# Mutating a minibinder against a DUF86 domain-containing protein

The target was a DUF86 domain-containing protein from unclassified Candidatus Micrarchaeota.

Target sequence: MDEFQSTANRIRKYFEDLEEYRGLSLDEKRDYYAASMVVFSIINESLMCSELFMAKKHFGAPSTYKEMIDALAQKGIVEQGLAGRMKVLITLRNMISHEYGEIKPKDIVGLIRKIDVAREFVSALAKKY

Starting binder sequence: SERDVMMEYFEKAEAAGIKLLDAKESGKASPEEIEALRKDFEKAAKPFKKFVAGHPPYTELAENLDIAYL

Computed backbone of the complex, before any changes:
């Protein structure tokens, strides 16, 4: 099994793990830590899928994830709208992890509400891989 | 906080965008319904875009919002 498929399989398993946290406030510390790890892992592994895709297709190695996602849209690998929604997800993750010293449960709840975009994004990559 | 206020505006714009996207993807919405939902999204996004103007991390979010739903 190649690295792209292995990464996509891990993402699928993370989405399965995430199901028990959907709709929760995450005020329980144990739930909050578990859900946070799962959500960030989905995002990071989805970006790994896009890096592996770029390398396989020889599309270059852009210096930012936003540039990479833009390249995938420009090449017709993902639709513009899906690329936009994926960039929204990345920007929110970055703002949450970098602009405040403490991530709050509601920040993770918000990411969970938007995380299915990553499933769509990886599915689009897999169709063209 | 400022982030909380920004996120409230963003969530309202995104909710309108999701309705537009769902209508487009259903294959059942008339062109008139699509146009009405598009106008709703633009109206909902305006306060968010005004709020974040001149703030680079947030202005990027505003740009991506249009790409995401329009």
């Amino acid at each position: 099994m190649d690295e792209f498929q292995s990464t996509a399989n891990r993402i699928r398993k993370y989405f399965e793990d995430l199901e028990e946290y959907r709709g929760l406030s995450l005020d329980e510390k144990r739930d909050y830590y578990a859900a946070s790890m799962v959500v960030f892992s989905i995002i990071n592994e989805s970006l790994m899928c896009s890096e592996l895709f770029m390398a396989k297709k020889h599309f270059g190695a852009p210096s930012t994830y936003k540039e990479m996602i833009d390249a995938l849209a420009q090449k017709g690998i993902v639709e513009q709208g899906l690329a936009g929604r994926m960039k929204v997800l990345i920007t929110l993750r970055n703002m949450i992890s970098h602009e405040y010293g403490e991530i709050k449960p509601k920040d993770i709840v918000g990411l969970i509400r938007k995380i299915d975009v990553a499933r769509e994004f990886v599915s689009a990559l897999a169709k063209k891989y | 906080s400022e982030r909380d206020v920004m996120m409230e505006y963003f969530e309202k714009a995104e909710a309108a965008g999701i309705k537009l996207l769902d209508a487009k993807e259903s294959g059942k919405a008339s062109p008139e319904e699509i146009e009405a939902l598009r106008k709703d999204f633009e109206k909902a996004a305006k306060p968010f875009k005004k709020f974040v103007a001149g703030h680079p991390p947030y202005t990027e979010l505003a740009e991506n919002l249009d790409i995401a739903y329009l």

All structures and binding effects described here were predicted by computation, and none was measured.

## Helix 3 and the early turns of helix 1

Trial 1 introduced A68->R into the starting binder, the first template for mutation, and was predicted to diminish binding sharply. In helix 3, A68 had rested against the target's G84 and R85, with a backbone hydrogen bond to R85. The variant could not be placed reliably on the target. Arginine was probably too bulky for this close approach, and its charge may have repelled R85.

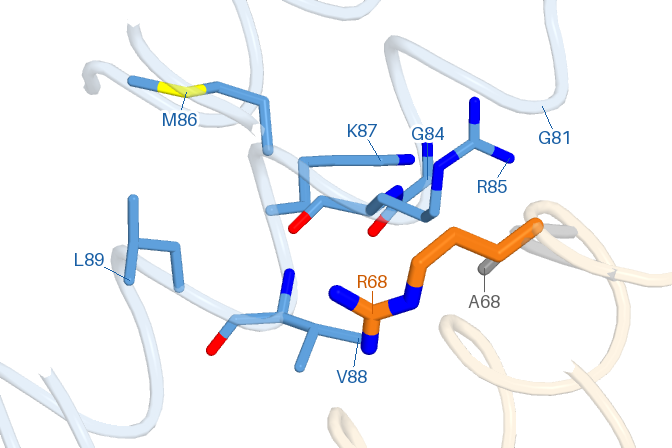
A68->R laid onto the template's pose near target G84, R85 and V88, with the old side chain gray, the new one orange and target residues blue. Only one of the repeated predictions is pictured each time, with dashes for its possible hydrogen bonds; the text follows the consensus of the predictions, so the two can differ.

Trial 2, E60->M, left the binder far less likely to bind, by the model. Methionine still lay against the target's K66 but could not form the salt bridge that E60 had made from helix 3. Hydrogen bonds from binder Y58 to target E99 and from A68 to target R85 also disappeared. New salt bridges elsewhere did not compensate, suggesting that the negative charge beside K66 mattered.

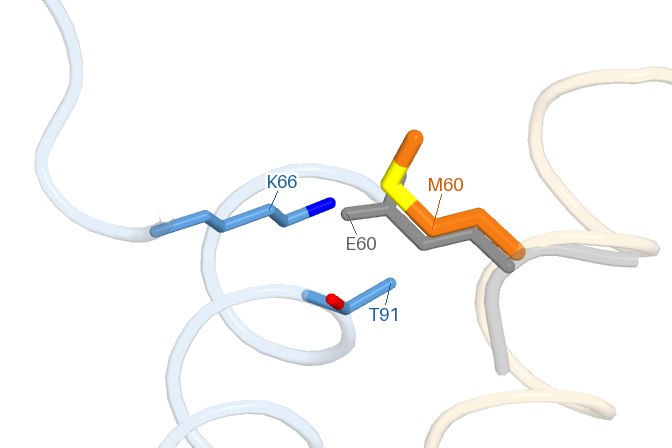
E60->M beside target K66 and T91.

Trial 3 combined D4->L with L61->M, and predicted binding fell steeply. D4 in helix 1 had formed a salt bridge with the target's K106, while L61 in helix 3 had nestled among target V88, T91 and L92. No dependable complex emerged, so the lost charge and the reshaped hydrophobic side chain could not be judged separately.

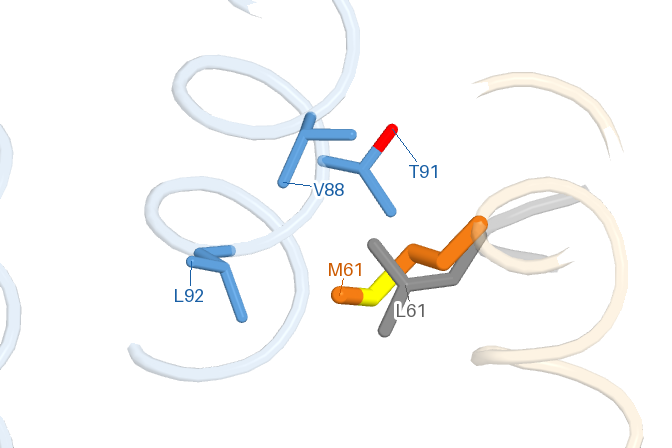
L61->M among target V88, T91 and L92.

With E11->Y in trial 4, the model rated binding much less likely. On helix 1, E11 had only grazed the target's R113, and tyrosine only grazed target G110. The binder's Y58 and A68 hydrogen bonds were lost again, but the faint contacts at position 11 did little to explain so large a drop. The starting binder remained the template.

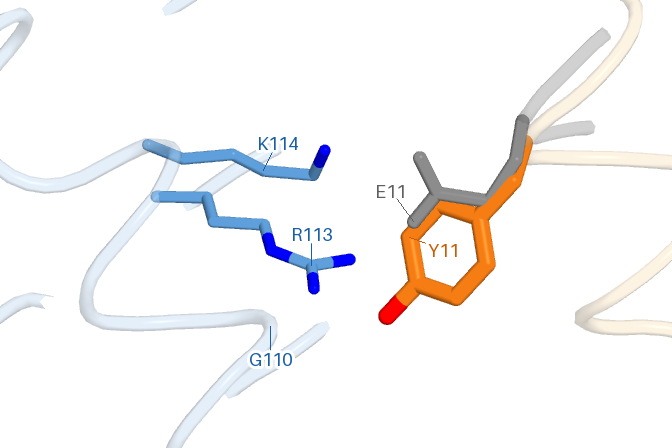
E11->Y near target G110, R113 and K114.

## Along the face of helix 3

In trial 5, I67->Q was predicted to boost binding, and the variant became the template. Isoleucine had touched only the target's G84. Glutamine kept that contact and reached target D70, Q80 and K87 with hydrogen bonds, while binder N64 gained one to the backbone of K87. A longer side chain, unbranched near the backbone, apparently suited this site better.

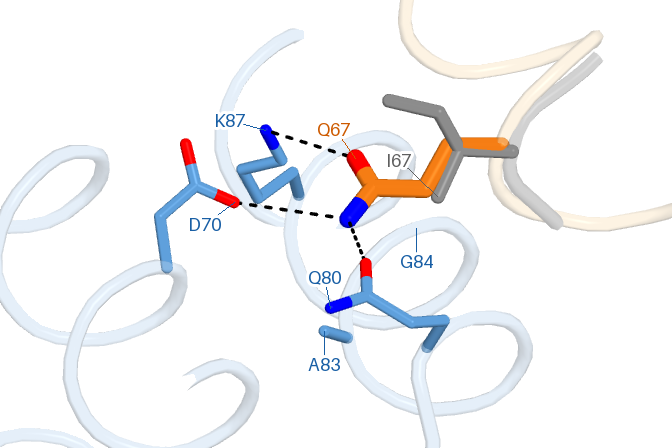
I67->Q among target D70, Q80, G84 and K87.

Trial 6 made the mutation A68->V, which greatly diminished predicted binding. Valine still met the target's G84 and R85, but the backbone hydrogen bond to R85 was gone. Binder L21 also lost R85, and Q67 lost target D70. Since even a modest, uncharged enlargement fared badly, crowding seemed the likeliest problem shared with arginine. Glycine has no side chain, so a helix can approach G84 closely if the facing residue is small.

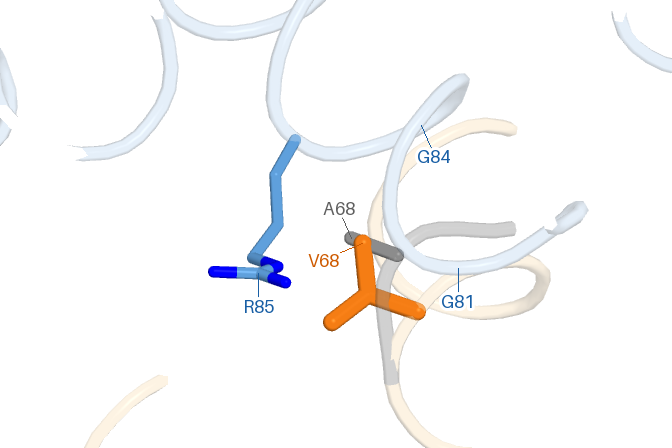
A68->V facing target G81, G84 and R85.

After E60->D in trial 7, the binder was about as likely to bind as before, by the model, and the template kept E60. The shorter aspartate gave up the snug contact with the target's K66 but preserved the salt bridge. Methionine had done the reverse, so the two trials together pointed to charge as the useful feature here.

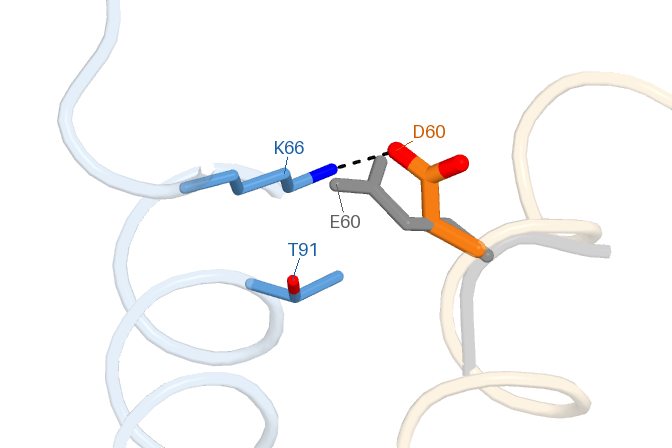
E60->D beside target K66 and T91.

Trial 8 tested Q67->M and left predicted binding essentially unchanged. Methionine made none of glutamine's hydrogen bonds, yet it lay along the target's Q80, G84 and K87. Those bonds were therefore probably not the whole reason for the gain in trial 5. What both residues offered over isoleucine was reach toward Q80 and K87. Q67 stayed.

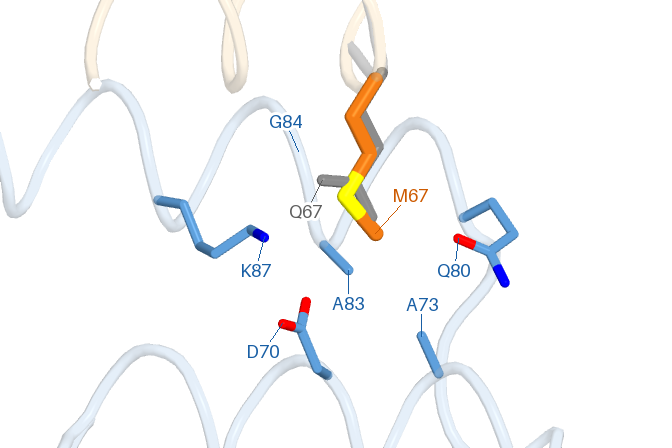
Q67->M near target Q80, G84 and K87.

## The hydrophobic center and its surroundings

Trial 9 paired E25->R with N64->D, and the model found the result more likely to bind. E25 on helix 1 had made no lasting target contact, whereas arginine formed a salt bridge with target E120, despite lying near the positive R85. Aspartate at 64 kept its contacts with target K87 and V88 and its hydrogen bond to T91, trading the bond to the K87 backbone for a salt bridge with K66. Either mutation could have helped, and both entered the template. The A68 backbone hydrogen bond disappeared, so it was apparently dispensable.

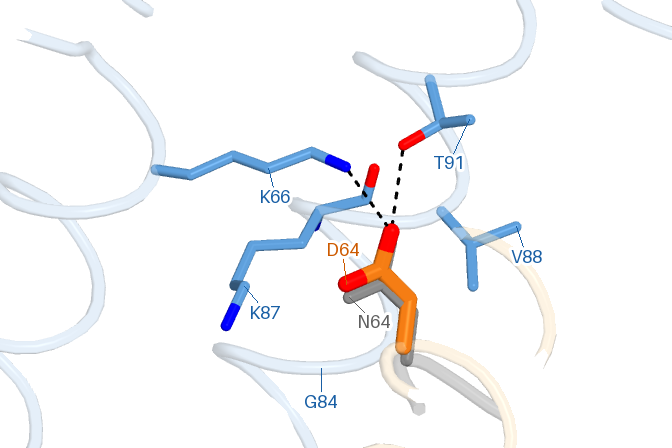
N64->D among target K66, K87, V88 and T91.

F10->Y and A68->K, made together in trial 10, were predicted to diminish binding severely, and the model found no convincing arrangement of the two proteins. Tyrosine added a hydroxyl to the helix 1 ring that had touched the target's V88. Lysine brought bulk and positive charge toward target G84 and R85. The earlier results at 68 made lysine a suspect, but tyrosine may also have contributed.

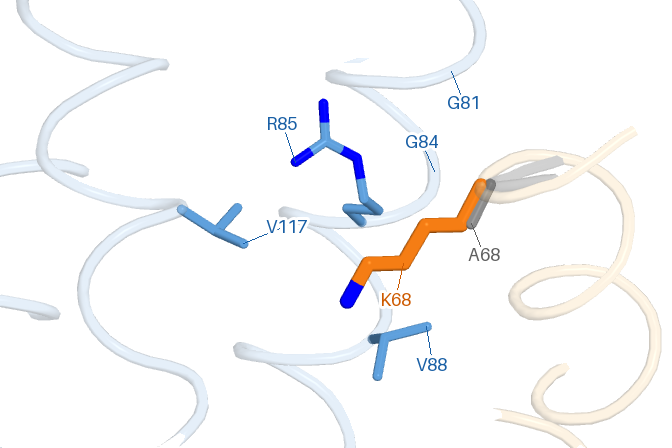
A68->K laid onto the template's pose near target G84, R85 and V88.

Trial 11, L61->I, made binding less likely, by the model. Isoleucine held on to the target's V88 and T91 but no longer reached L92. Nearby, binder D64 lost V88 and its hydrogen bond to T91, though it gained a salt bridge with target K87. Leucine and isoleucine are the same size, so the position of the branch probably determined the fit. L61 was retained.

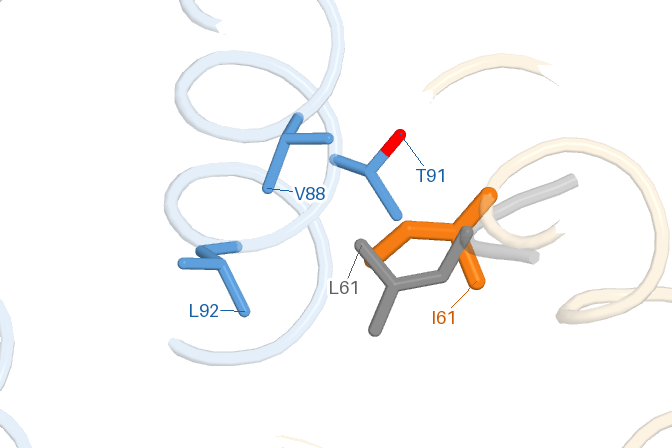
L61->I facing target V88, T91 and L92.

In trial 12, E14->D and P31->K together had no appreciable effect on predicted binding, and neither was kept. Aspartate on helix 1 preserved the salt bridge with the target's K114 while losing glutamate's close side-chain contact. Position 31 in helix 2 stayed clear of the target as either residue. As at position 60, a shorter acid seemed sufficient.

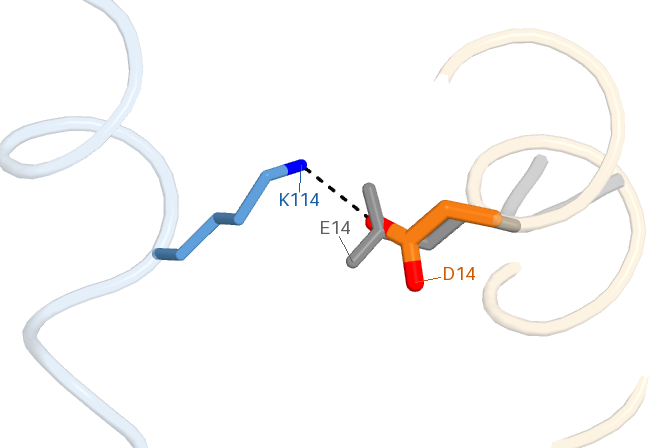
E14->D beside target K114.

## Helix 2 and the contacts of helices 1 and 3

Trial 13 introduced P47->E, boosted predicted binding and supplied a new template. Neither residue at this helix 2 position made sustained contact with the target. Elsewhere, binder F10 gained target L92 and P57 gained target M95, while binder M7 and M6 lost those respective partners. Proline interrupts a helix's backbone hydrogen bonding, so removing it may have helped the binder settle, but the contacts did not establish a cause.

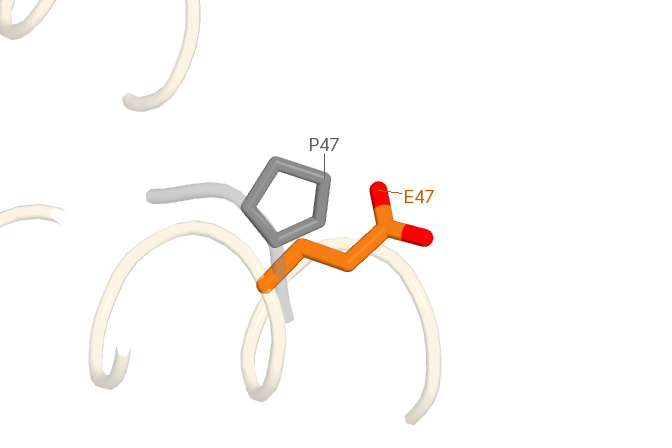
P47->E, with no target residue close enough to be drawn.

With R3->H and Q67->M in trial 14, the modelled likelihood of binding held roughly level, and the template stood. R3 in helix 1 had formed salt bridges with the target's E99 and D107, although it sat near the like-charged K106. Histidine instead touched target I103 and hydrogen-bonded to D107. M67 again lay along target Q80, G84 and K87. Because that mutation had been neutral alone, histidine was probably tolerated too.

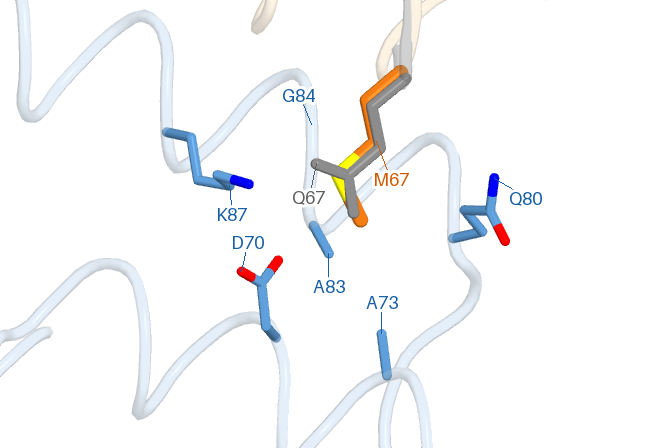
Q67->M alongside target Q80, G84 and K87.

For F10->T in trial 15, the prediction was a large loss of binding. Phenylalanine had spanned the target's V88, L92 and K114, whereas the small, polar threonine reached only L92. Binder L61 also lost L92, and D64 lost V88. The ring apparently both filled this hydrophobic region and helped seat helix 3 beside it.

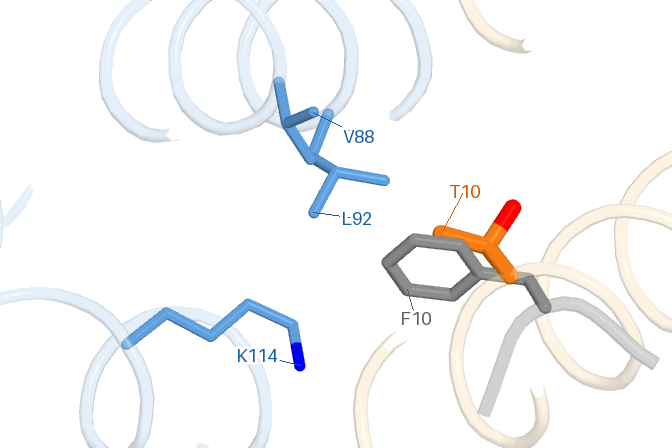
F10->T facing target V88, L92 and K114.

Trial 16, E14->Y, neither boosted nor diminished predicted binding noticeably, so E14 remained. Tyrosine gave up the salt bridge to the target's K114 but lay against both that lysine and target V88. Meanwhile, binder E11 took over the pairing with K114. These replacements may explain why position 14 could do without its acid.

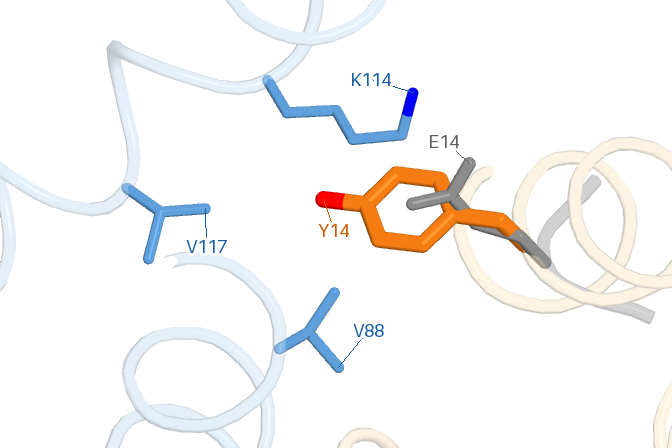
E14->Y near target V88, K114 and V117.

Trial 17 brought together R3->Y and L61->I, yielding a binder much less likely to bind, by the model. Tyrosine touched the target's M95 and lacked arginine's salt bridges to E99 and D107. Isoleucine kept target T91 and M95 but lost V88 and L92, and binder D64 again lost V88 and its bond to T91. L61->I had been unfavorable alone on an earlier template. Tyrosine may have deepened the drop, but it was never tested separately.

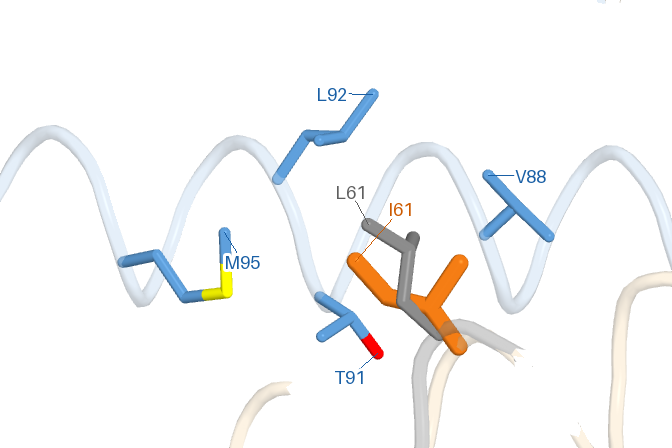
L61->I among target V88, T91, L92 and M95.

The reversal D64->N in trial 18 left predicted binding much as it was, and D64 was kept. Asparagine exchanged the salt bridge with the target's K66 for a hydrogen bond to the backbone of K87, while still touching K87 and V88 and bonding to T91. Charge at 64 thus seemed optional. This hinted that E25->R had mattered more in trial 9, although that mutation was not tried alone.

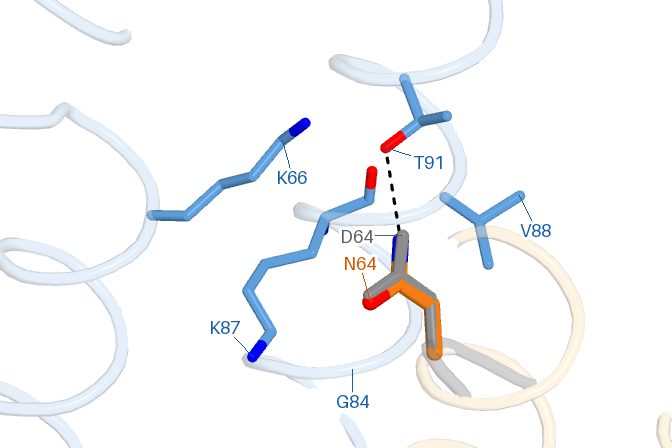
D64->N among target K66, K87, V88 and T91.

In trial 19, F10->H with E14->K was predicted to diminish binding drastically. The variant had no trustworthy placement on the target. Histidine put a smaller, more polar ring where phenylalanine had met target V88 and L92, and lysine set a positive charge where glutamate had paired with target K114. Either mutation, or both, could have been responsible.

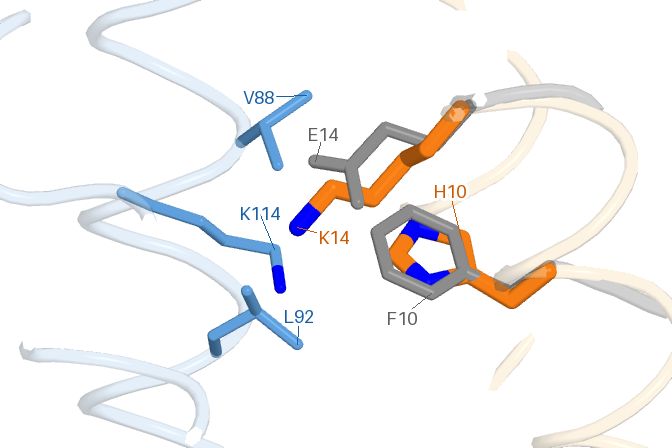
F10->H and E14->K laid onto the template's pose near target V88, L92 and K114.

## The interface as a whole

The best design was the template from trial 13, carrying E25->R, P47->E, N64->D and I67->Q. By the model, it was far more likely to bind than the starting binder, and its interface was predicted with confidence.

Final binder sequence: SERDVMMEYFEKAEAAGIKLLDAKRSGKASPEEIEALRKDFEKAAKEFKKFVAGHPPYTELAEDLDQAYL

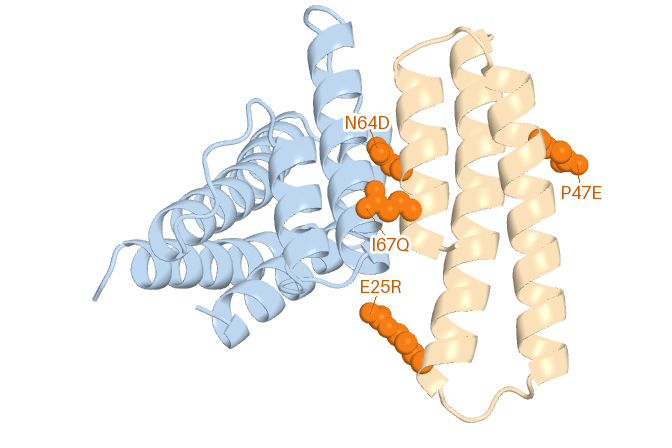
The final complex, with the target pale blue, the binder pale orange and the side chains that differ from the start shown as orange spheres.

At the center, the predictions favored hydrophobic side chains shaped to the target's V88, T91, L92 and M95. Binder F10 and L61 carried this region, with P57 and Y58 covering M95. Opposite target G84 and R85, they favored a small alanine at 68 and a long glutamine or methionine at 67 that could reach Q80 and K87.

Around that center, they favored an acid at binder position 60 for target K66, and aspartate or asparagine at 64 to hydrogen-bond with target T91. Helix 1 supplied further charge pairs: R3 with target E99 and D107, D4 with K106, E14 with K114, and R25 with E120. Positions 3 and 14 appeared to have some latitude. Away from the interface, glutamate was preferred to proline at 47.

The single mutations the predictions argued against were larger residues at 68, methionine in place of the acid at 60, isoleucine at 61, threonine at 10 and tyrosine at 11.